# Side-chain replacements in a minibinder against a rhodanese-like domain-containing protein

The target is a rhodanese-like domain-containing protein: MPPRPHFIDLRPSKQRAAAPLAPPEQVTALTLEQIEDGQHGLTPALGPLLVVCQRGTQADLAARYLRADGLDAQAWRGNLSNIDPEG

The starting design is a 94-residue helical minibinder: MSPWERMVEIAEEAAERVGNRELFEELIELVREEYEELRRATGGSLDEETTLIALLRIVKPSLQELKERGYSSEDADRFMKIVRAKMVPAILAA

This is the structural model for those sequences.
């Protein structure tokens, strides 16, 4: 089976519980601050990472921090109703 | 302007806003040492965005070290807030 992406969920806990992105084994909850500090524990073994936030702008920044750590990370486009222009 | 020069300019602006030039001068010495180590370890090969991120990640623990050496915690916290506020747009623009 092709590897499934792993979600990095930046949303507050209430929003995470109300609208789960995927089964829990495919999701890791972190804050932007944890990712900015490099204190996230993520490894390339997780495969491609999709970062989710409520509005999309924090997700782009977090993905940049994760890519600086050598991880395959992108902002998840499914929550881009507020439009984070392609880059 | 290099990422190093941009970070120094941002930190100097923070020092002016905070009113603590001594904190700026000590911070730059600490960050320069860590940055030189990073440059040596990577052969100077990092792109602008990655370098700006690395510098931001060095500044935070450097300010914590200065707090431990007796510099004002309030000034260091204000300094960090300003530096982050200016570095994030620079990262996004890289």
């Amino acid at each position: 089976m092709p590897p499934r992406p792993h979600f990095i969920d930046l949303r507050p806990s209430k929003q995470r519980a109300a609208a789960p992105l995927a089964p829990p084994e495919q999701v890791t909850a972190l804050t932007l601050e944890q990712i900015e500090d490099g204190q996230h524990g993520l490894t390339p073994a997780l495969g491609p990472l999709l970062v989710v936030c409520q509005r999309g702008t924090q997700a782009d920044l977090a993905a940049r921090y994760l890519r600086a750590d050598g991880l395959d990370a992108q902002a998840w486009r499914g929550n881009l109703s507020n439009i984070d222009p392609e880059g | 302007m290099s990422p190093w020069e941009r970070m120094v300019e941002i930190a100097e602006e923070a020092a002016e806003r905070v009113g603590n030039r001594e904190l700026f001068e000590e911070l730059i010495e600490l960050v320069r040492e860590e940055y030189e180590e990073l440059r040596r370890a990577t052969g100077g090969s990092l792109d602008e965005e990655t370098t700006l991120i690395a510098l931001l990640r060095i500044v935070k623990p450097s300010l914590q070290e200065l707090k431990e050496r007796g510099y004002s915690s309030e000034d260091a916290d204000r300094f960090m807030k300003i530096v982050r506020a200016k570095m994030v747009p620079a990262i996004l623009a890289a």

The site is mostly helical. One side is acidic, with target Glu33, Glu36 and Asp37, while the other offers target Leu61, Arg64, Tyr65 and Ala68 for packing, followed by Asp69. The binder covers it with helices 3 and 4. Binding is judged from predicted complexes, so structures and outcomes alike are computed rather than measured.

Each round starts from the working design, meaning the best so far, and replacements carry forward only if they improve on it.

## Round 1: N20D and P89K

Binder Asn20 sits in a loop and Pro89 in helix 4, neither in steady contact with the target. Put simply, the pair is predicted to make this binder stick far less tightly. No reliable bound arrangement emerges, and the original contacts do not explain why.

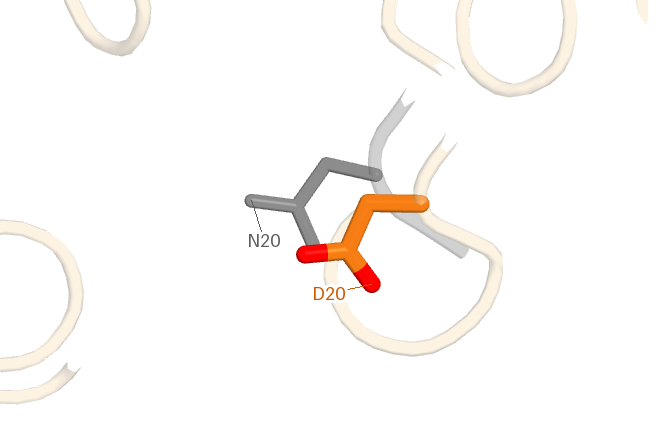
N20D is overlaid on the earlier pose, old side chain gray and new orange, with no target residue (blue in close-ups) near enough to draw. Each close-up shows one of several predicted models, with close polar atoms joined by dashes; the text counts only contacts that most of the models share.

## Round 2: R57N and K60N

On helix 3, Arg57 hydrogen-bonds to the backbone of target Ile35, Glu36 and Tyr65 and pairs with Asp69. Binder Lys60 bridges to target Glu33 and Asp37. With asparagine at both positions, the binder is expected to bind far less strongly. Its placement becomes uncertain, probably because short, neutral amides lack the reach and charge this acidic patch calls for.

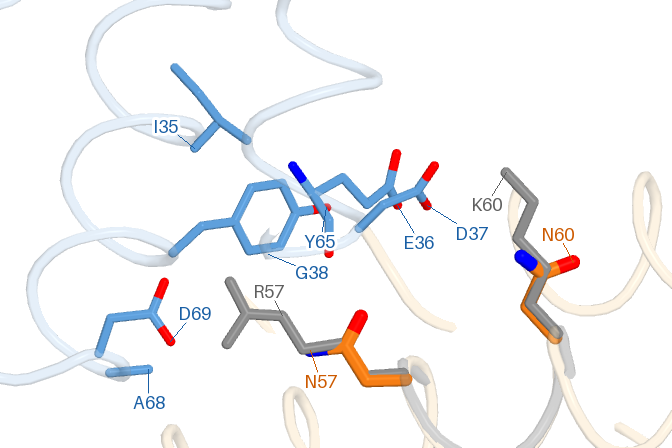
R57N and K60N are overlaid on the earlier pose near target Ile35, Glu36, Asp37, Tyr65 and Asp69.

## Round 3: T50A, K60Q and I91E

Binder Thr50 grazes target Ala68, Lys60 pairs with the acidic patch, and the backbone of Ile91 in helix 4 hydrogen-bonds to target Arg64. This variant shows a large loss in predicted affinity and has no dependable pose. Removing the lysine's charge is a plausible cause, though the three effects cannot be separated.

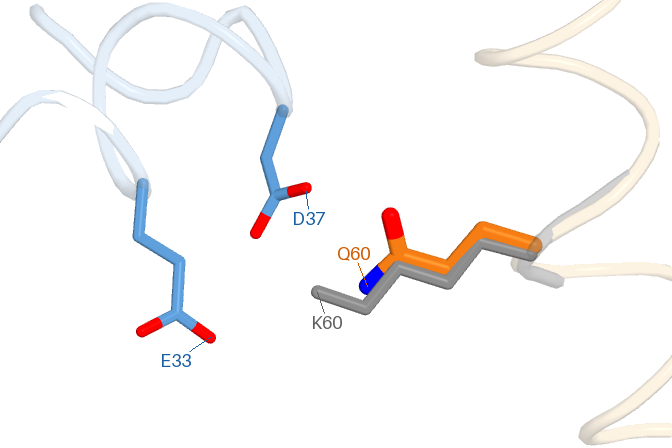
K60Q is overlaid on the earlier pose beside target Glu33 and Asp37.

## Round 4: R84A and I91Q

Both replacements fall in helix 4, where Arg84 lies against target Glu36 in a salt bridge and Ile91 makes its backbone bond. Per the model, they probably lower affinity sharply. The complex is no longer well defined. Alanine cannot supply arginine's charge or reach, which may explain this, although Gln91 could contribute.

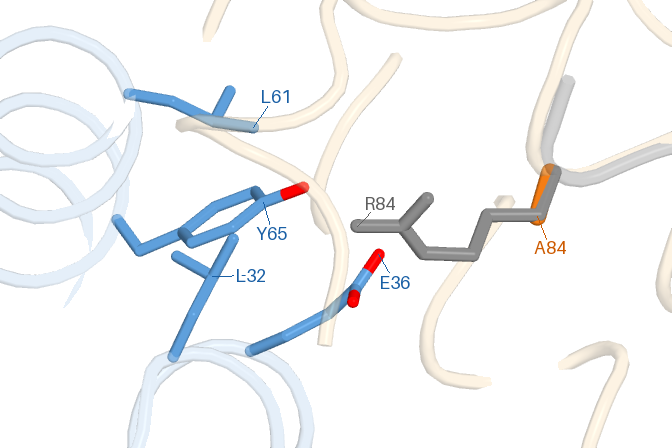
R84A is overlaid on the earlier pose near target Leu32, Glu36, Leu61 and Tyr65.

## Round 5: E37K, A41R and A54F

Binder Glu37 and Ala41 in helix 2 and Ala54 in helix 3 make no steady target contact. The model estimates that replacing them boosts binding, so all three replacements enter the working design. Phe54 just brushes target Ala68 and Asp69, while binder Lys37 and Arg41 stay clear. Extra surface at the rim or added positive charge near an acidic site might help, but neither is isolated.

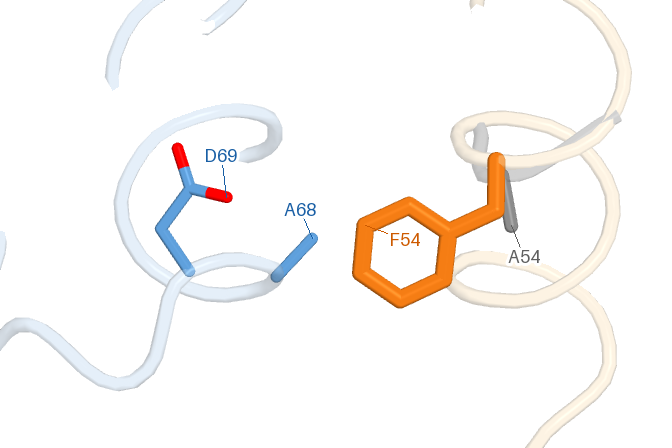
A54F is shown beside target Ala68 and Asp69.

## Round 6: E9R, K37E and E49V

Binder Glu9 in helix 1 and Lys37 are off the interface, whereas Glu49 in helix 3 rests against target Arg64 in a salt bridge. With these replacements, the binder is predicted to underperform the working design. Val49 hardly reaches that arginine, and binder Leu92 stops packing against it. A looser hold there may matter, as may reversing the charge at binder position 37.

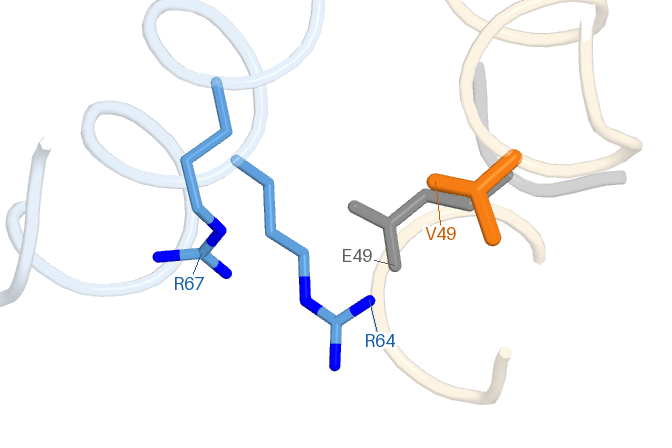
E49V is shown with target Arg64 and Arg67.

## Round 7: E49L and L92I

Binder Glu49 pairs with target Arg64, and Leu92 in helix 4 nestles against target Leu61 and Arg64. In short, the modelled binder sticks far less tightly. Leu49 keeps the packing without the charge, while Ile92 makes only a backbone hydrogen bond to the arginine. Isoleucine branches closer to the backbone than leucine and may fit poorly, compounding the lost salt bridge.

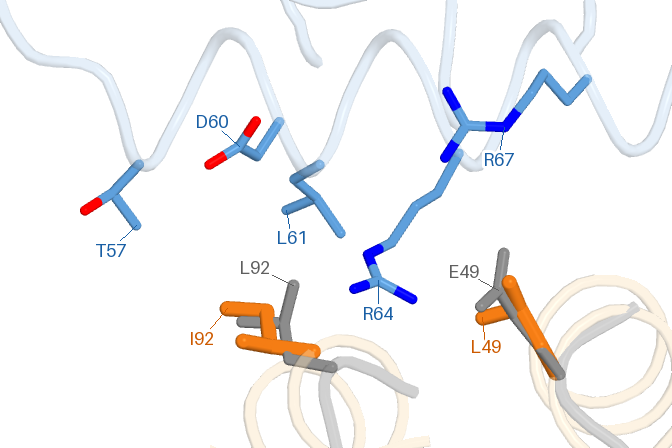
L92I and E49L are shown near target Asp60, Leu61, Arg64 and Arg67.

## Round 8: K81R and A90K

Neither Lys81 nor Ala90, both in helix 4, steadily touches the target. Edited this way, the binder is expected to bind less strongly. The new residues make no steady contact either, but binder Leu56 loses its packing against target Glu36. That suggests an indirect shift, whose cause is unclear.

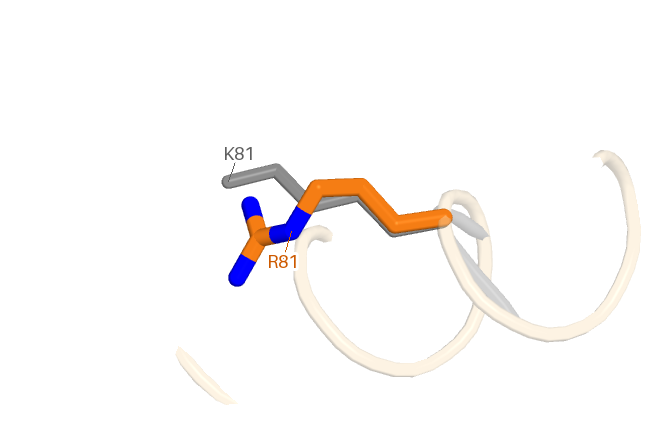
K81R is shown with no target residue near enough to draw.

## Round 9: E49K, I53H and R84N

Binder Glu49 and Arg84 pair with target Arg64 and Glu36 respectively, and Ile53 in helix 3 lies against target Tyr65 and Ala68. The computed result is a large loss in affinity, with no trustworthy pose. Each replacement is suspect: lysine faces a like charge, histidine brings polarity to a hydrophobic contact, and asparagine cannot form a salt bridge.

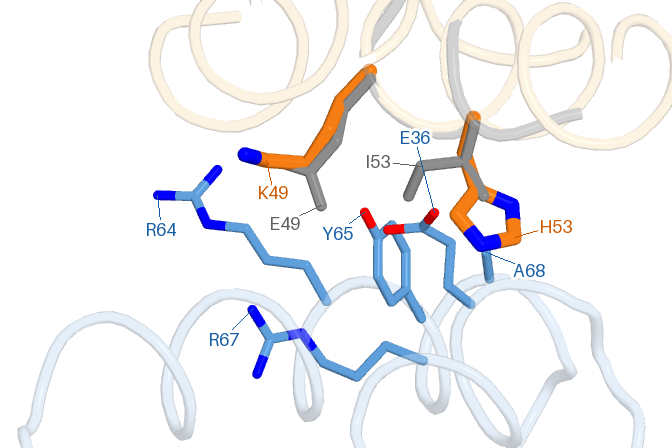
I53H and E49K are overlaid on the earlier pose near target Glu36, Arg64, Tyr65 and Ala68.

## Round 10: T50M and L92R

In the working design, Thr50 sits against target Ala68, and Leu92 against target Leu61 and Arg64. According to the model, this pair probably lowers affinity greatly. Arg92 bonds to the backbone of target Thr57 and pairs with target Asp60, but Met50 only skims the alanine, and binder Lys60 stops packing against target Asp37. The new polar contacts apparently cannot repay the lost packing.

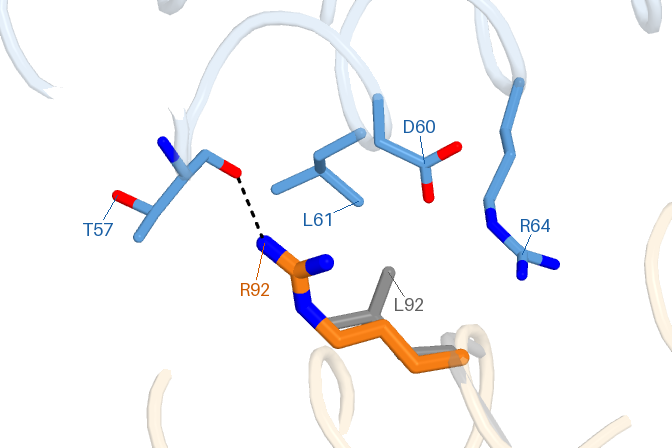
L92R is shown among target Thr57, Asp60, Leu61 and Arg64.

## Round 11: F54Y, R57S and V88L

Binder Phe54 brushes the rim, Arg57 holds the target backbone and Asp69, and Val88 in helix 4 meets target Leu61. The model estimates greatly diminished binding and cannot place the binder reliably. Serine's inability to span the arginine's partners is the likeliest reason, though the two larger side chains could also crowd the interface.

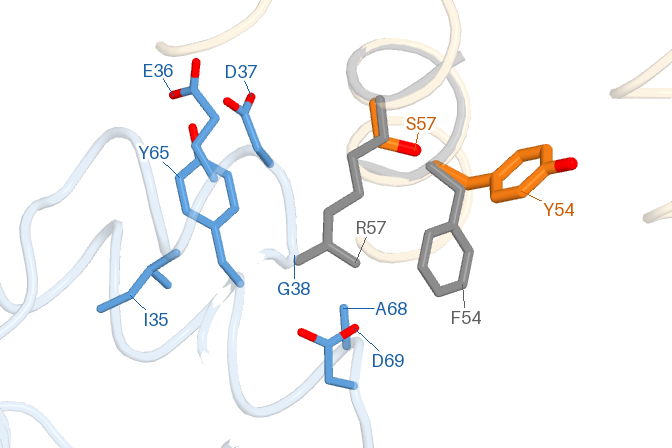
R57S and F54Y are overlaid on the earlier pose near target Ile35, Glu36, Ala68 and Asp69.

## Round 12: L56Y and I91L

Leu56 in helix 3 leans on target Glu36, while binder Ile91 lightly touches target Leu61, Arg64 and Tyr65. With both replaced, the binder falls far behind the working design in predicted binding. No convincing pose remains, perhaps because tyrosine is too bulky for the leucine's space.

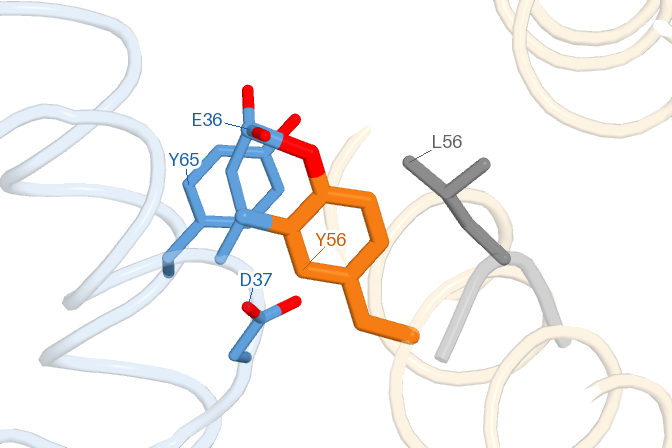
L56Y is shown with target Glu36, Asp37 and Tyr65.

## Round 13: I53P, R57A and K60N

Along one face of helix 3, Ile53 covers target Tyr65 and Ala68, while binder Arg57 and Lys60 engage the target's acidic residues. Put simply, the binder is predicted to stick far less tightly. Its position is unresolved, plausibly because two positive charges disappear and proline tends to disrupt a helix.

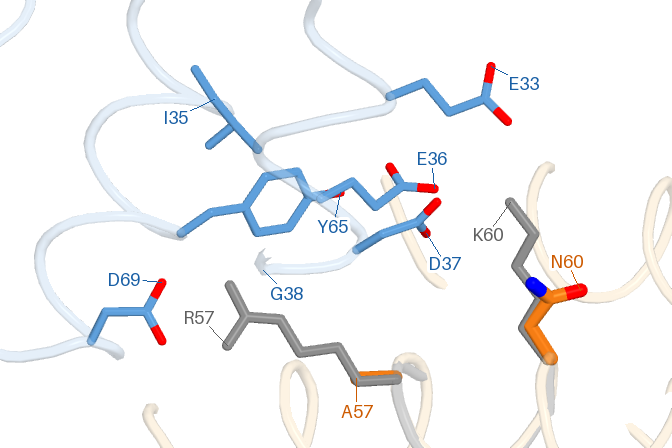
R57A and K60N are overlaid on the earlier pose near target Glu33, Glu36, Asp37 and Asp69.

## Round 14: E49S, P61R and K81E

Binder Glu49 pairs with target Arg64, while Pro61 in helix 3 and Lys81 have no steady partner. After these replacements, the binder is expected to bind about as strongly, so the working design stays. Ser49 hydrogen-bonds to the arginine, and binder Leu92 trades its packing there for a backbone hydrogen bond. A polar contact may therefore substitute for the salt bridge, unless the other replacements mask a cost.

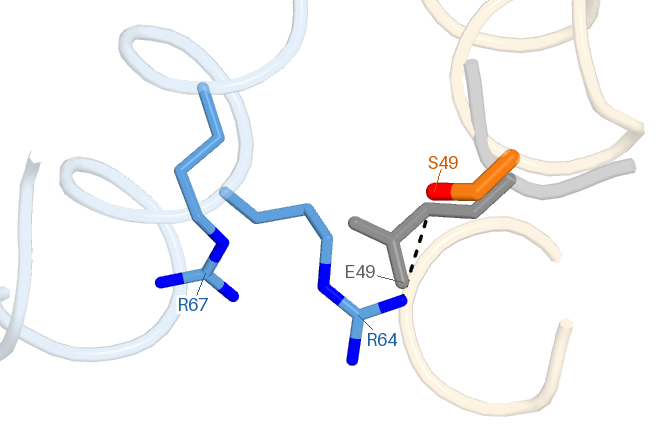
E49S is shown beside target Arg64 and Arg67.

## Round 15: T50L and L92Y

Binder Thr50 contacts target Ala68, and binder Leu92 covers target Leu61 and Arg64. This variant gives a large loss in computed affinity. Both new residues keep those contacts, and Tyr92 adds a hydrogen bond to the backbone of target Thr57. The contacts do not explain the loss, although extra bulk could be a problem, as in round 10.

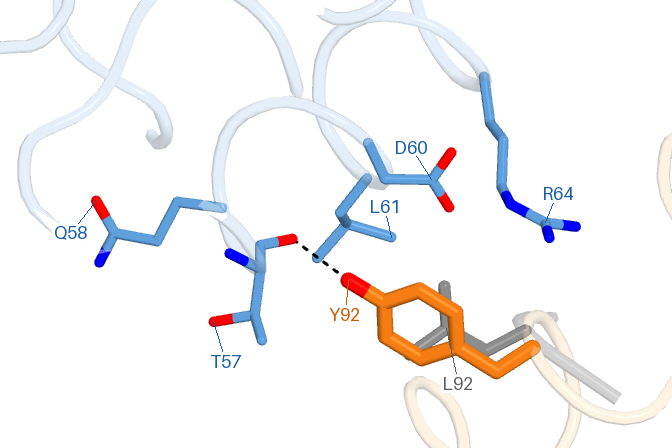
L92Y is shown among target Thr57, Asp60, Leu61 and Arg64.

## Round 16: P61R and M80K

Binder Pro61 in helix 3 and Met80 in helix 4 lack steady target contacts. Per the model, replacing them probably boosts affinity, and both replacements join the working design.

Neither new residue steadily touches the target. However, binder Arg57 gains packing against target Glu36, and binder Lys60 moves a salt bridge from target Glu33 to Glu36 while losing its packing against Asp37. Removing proline may relax helix 3, and positive charge may suit the site. P61R brings no net predicted gain in round 14, so the accompanying replacements seem to matter.

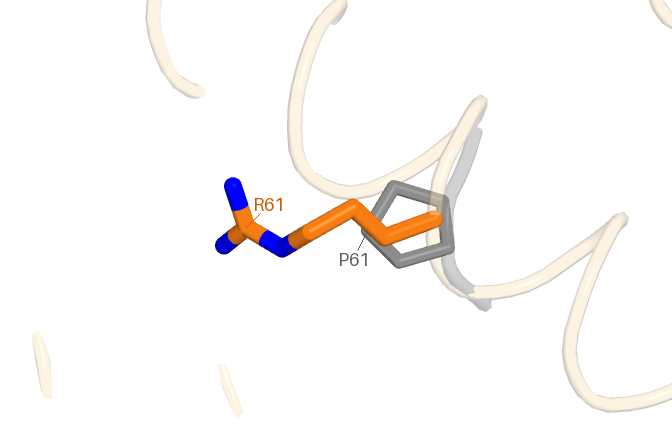
P61R is shown with no target residue near enough to draw.

## Round 17: L56I, R57K and R84P

Binder Leu56, Arg57 and Arg84 converge on target Glu36, with Arg57 also reaching target Ile35, Asp37 and Asp69. With all three replaced, the binder is predicted to fall far short of the working design. Ile56 and Pro84 have no steady contact, Lys57 only grazes the glutamate, and binder Thr50 loses its packing against target Ala68. Lysine probably cannot reproduce arginine's hydrogen bonds, and proline may distort helix 4.

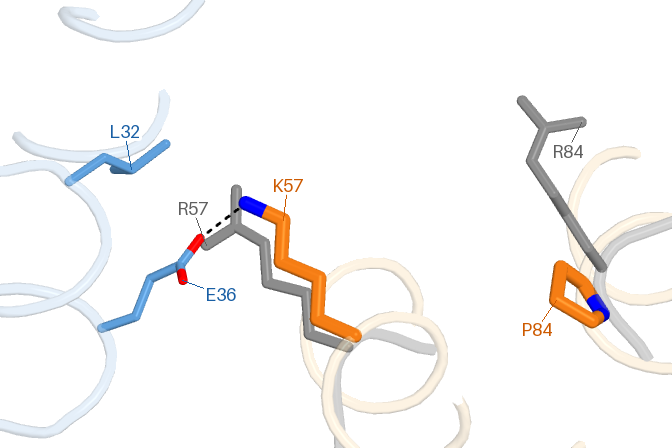
R57K and R84P are shown near target Leu32 and Glu36, with the old binder overlaid on the new pose.

## The final design and what this target wants

The best design comes from round 16 and carries E37K, A41R, A54F, P61R and M80K: MSPWERMVEIAEEAAERVGNRELFEELIELVREEYEKLRRRTGGSLDEETTLIFLLRIVKRSLQELKERGYSSEDADRFKKIVRAKMVPAILAA

Its predicted binding is far better than the start's, with a confidently modelled interface.

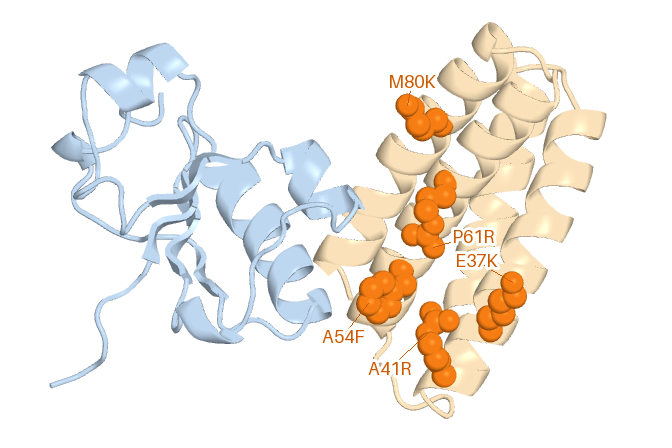
The final complex shows the target in pale blue and the binder in pale orange, with side chains changed from the start as orange spheres.

The predictions favor long, positive side chains facing the target's acidic residues: binder Arg57 for target Asp69 and the backbone of Ile35 and Glu36, binder Lys60 for target Glu36 and Asp37, and binder Arg84 for target Glu36. Opposite target Arg64, they favor a polar residue at position 49, either glutamate or possibly serine.

For packing, they favor modest side chains: binder Thr50 and Ile53 over the target's Tyr65 and Ala68 patch, Leu56 against target Glu36, and Val88 and Leu92 against target Leu61. Variants that enlarge these residues, strip the basic contacts or put proline into the interface helices all fare poorly in the models, though always with several replacements at once.

The predicted gains come from outside the main contacts and add positive charge. Charge alone is no recipe, however, since the variant carrying K81R and A90K loses predicted affinity.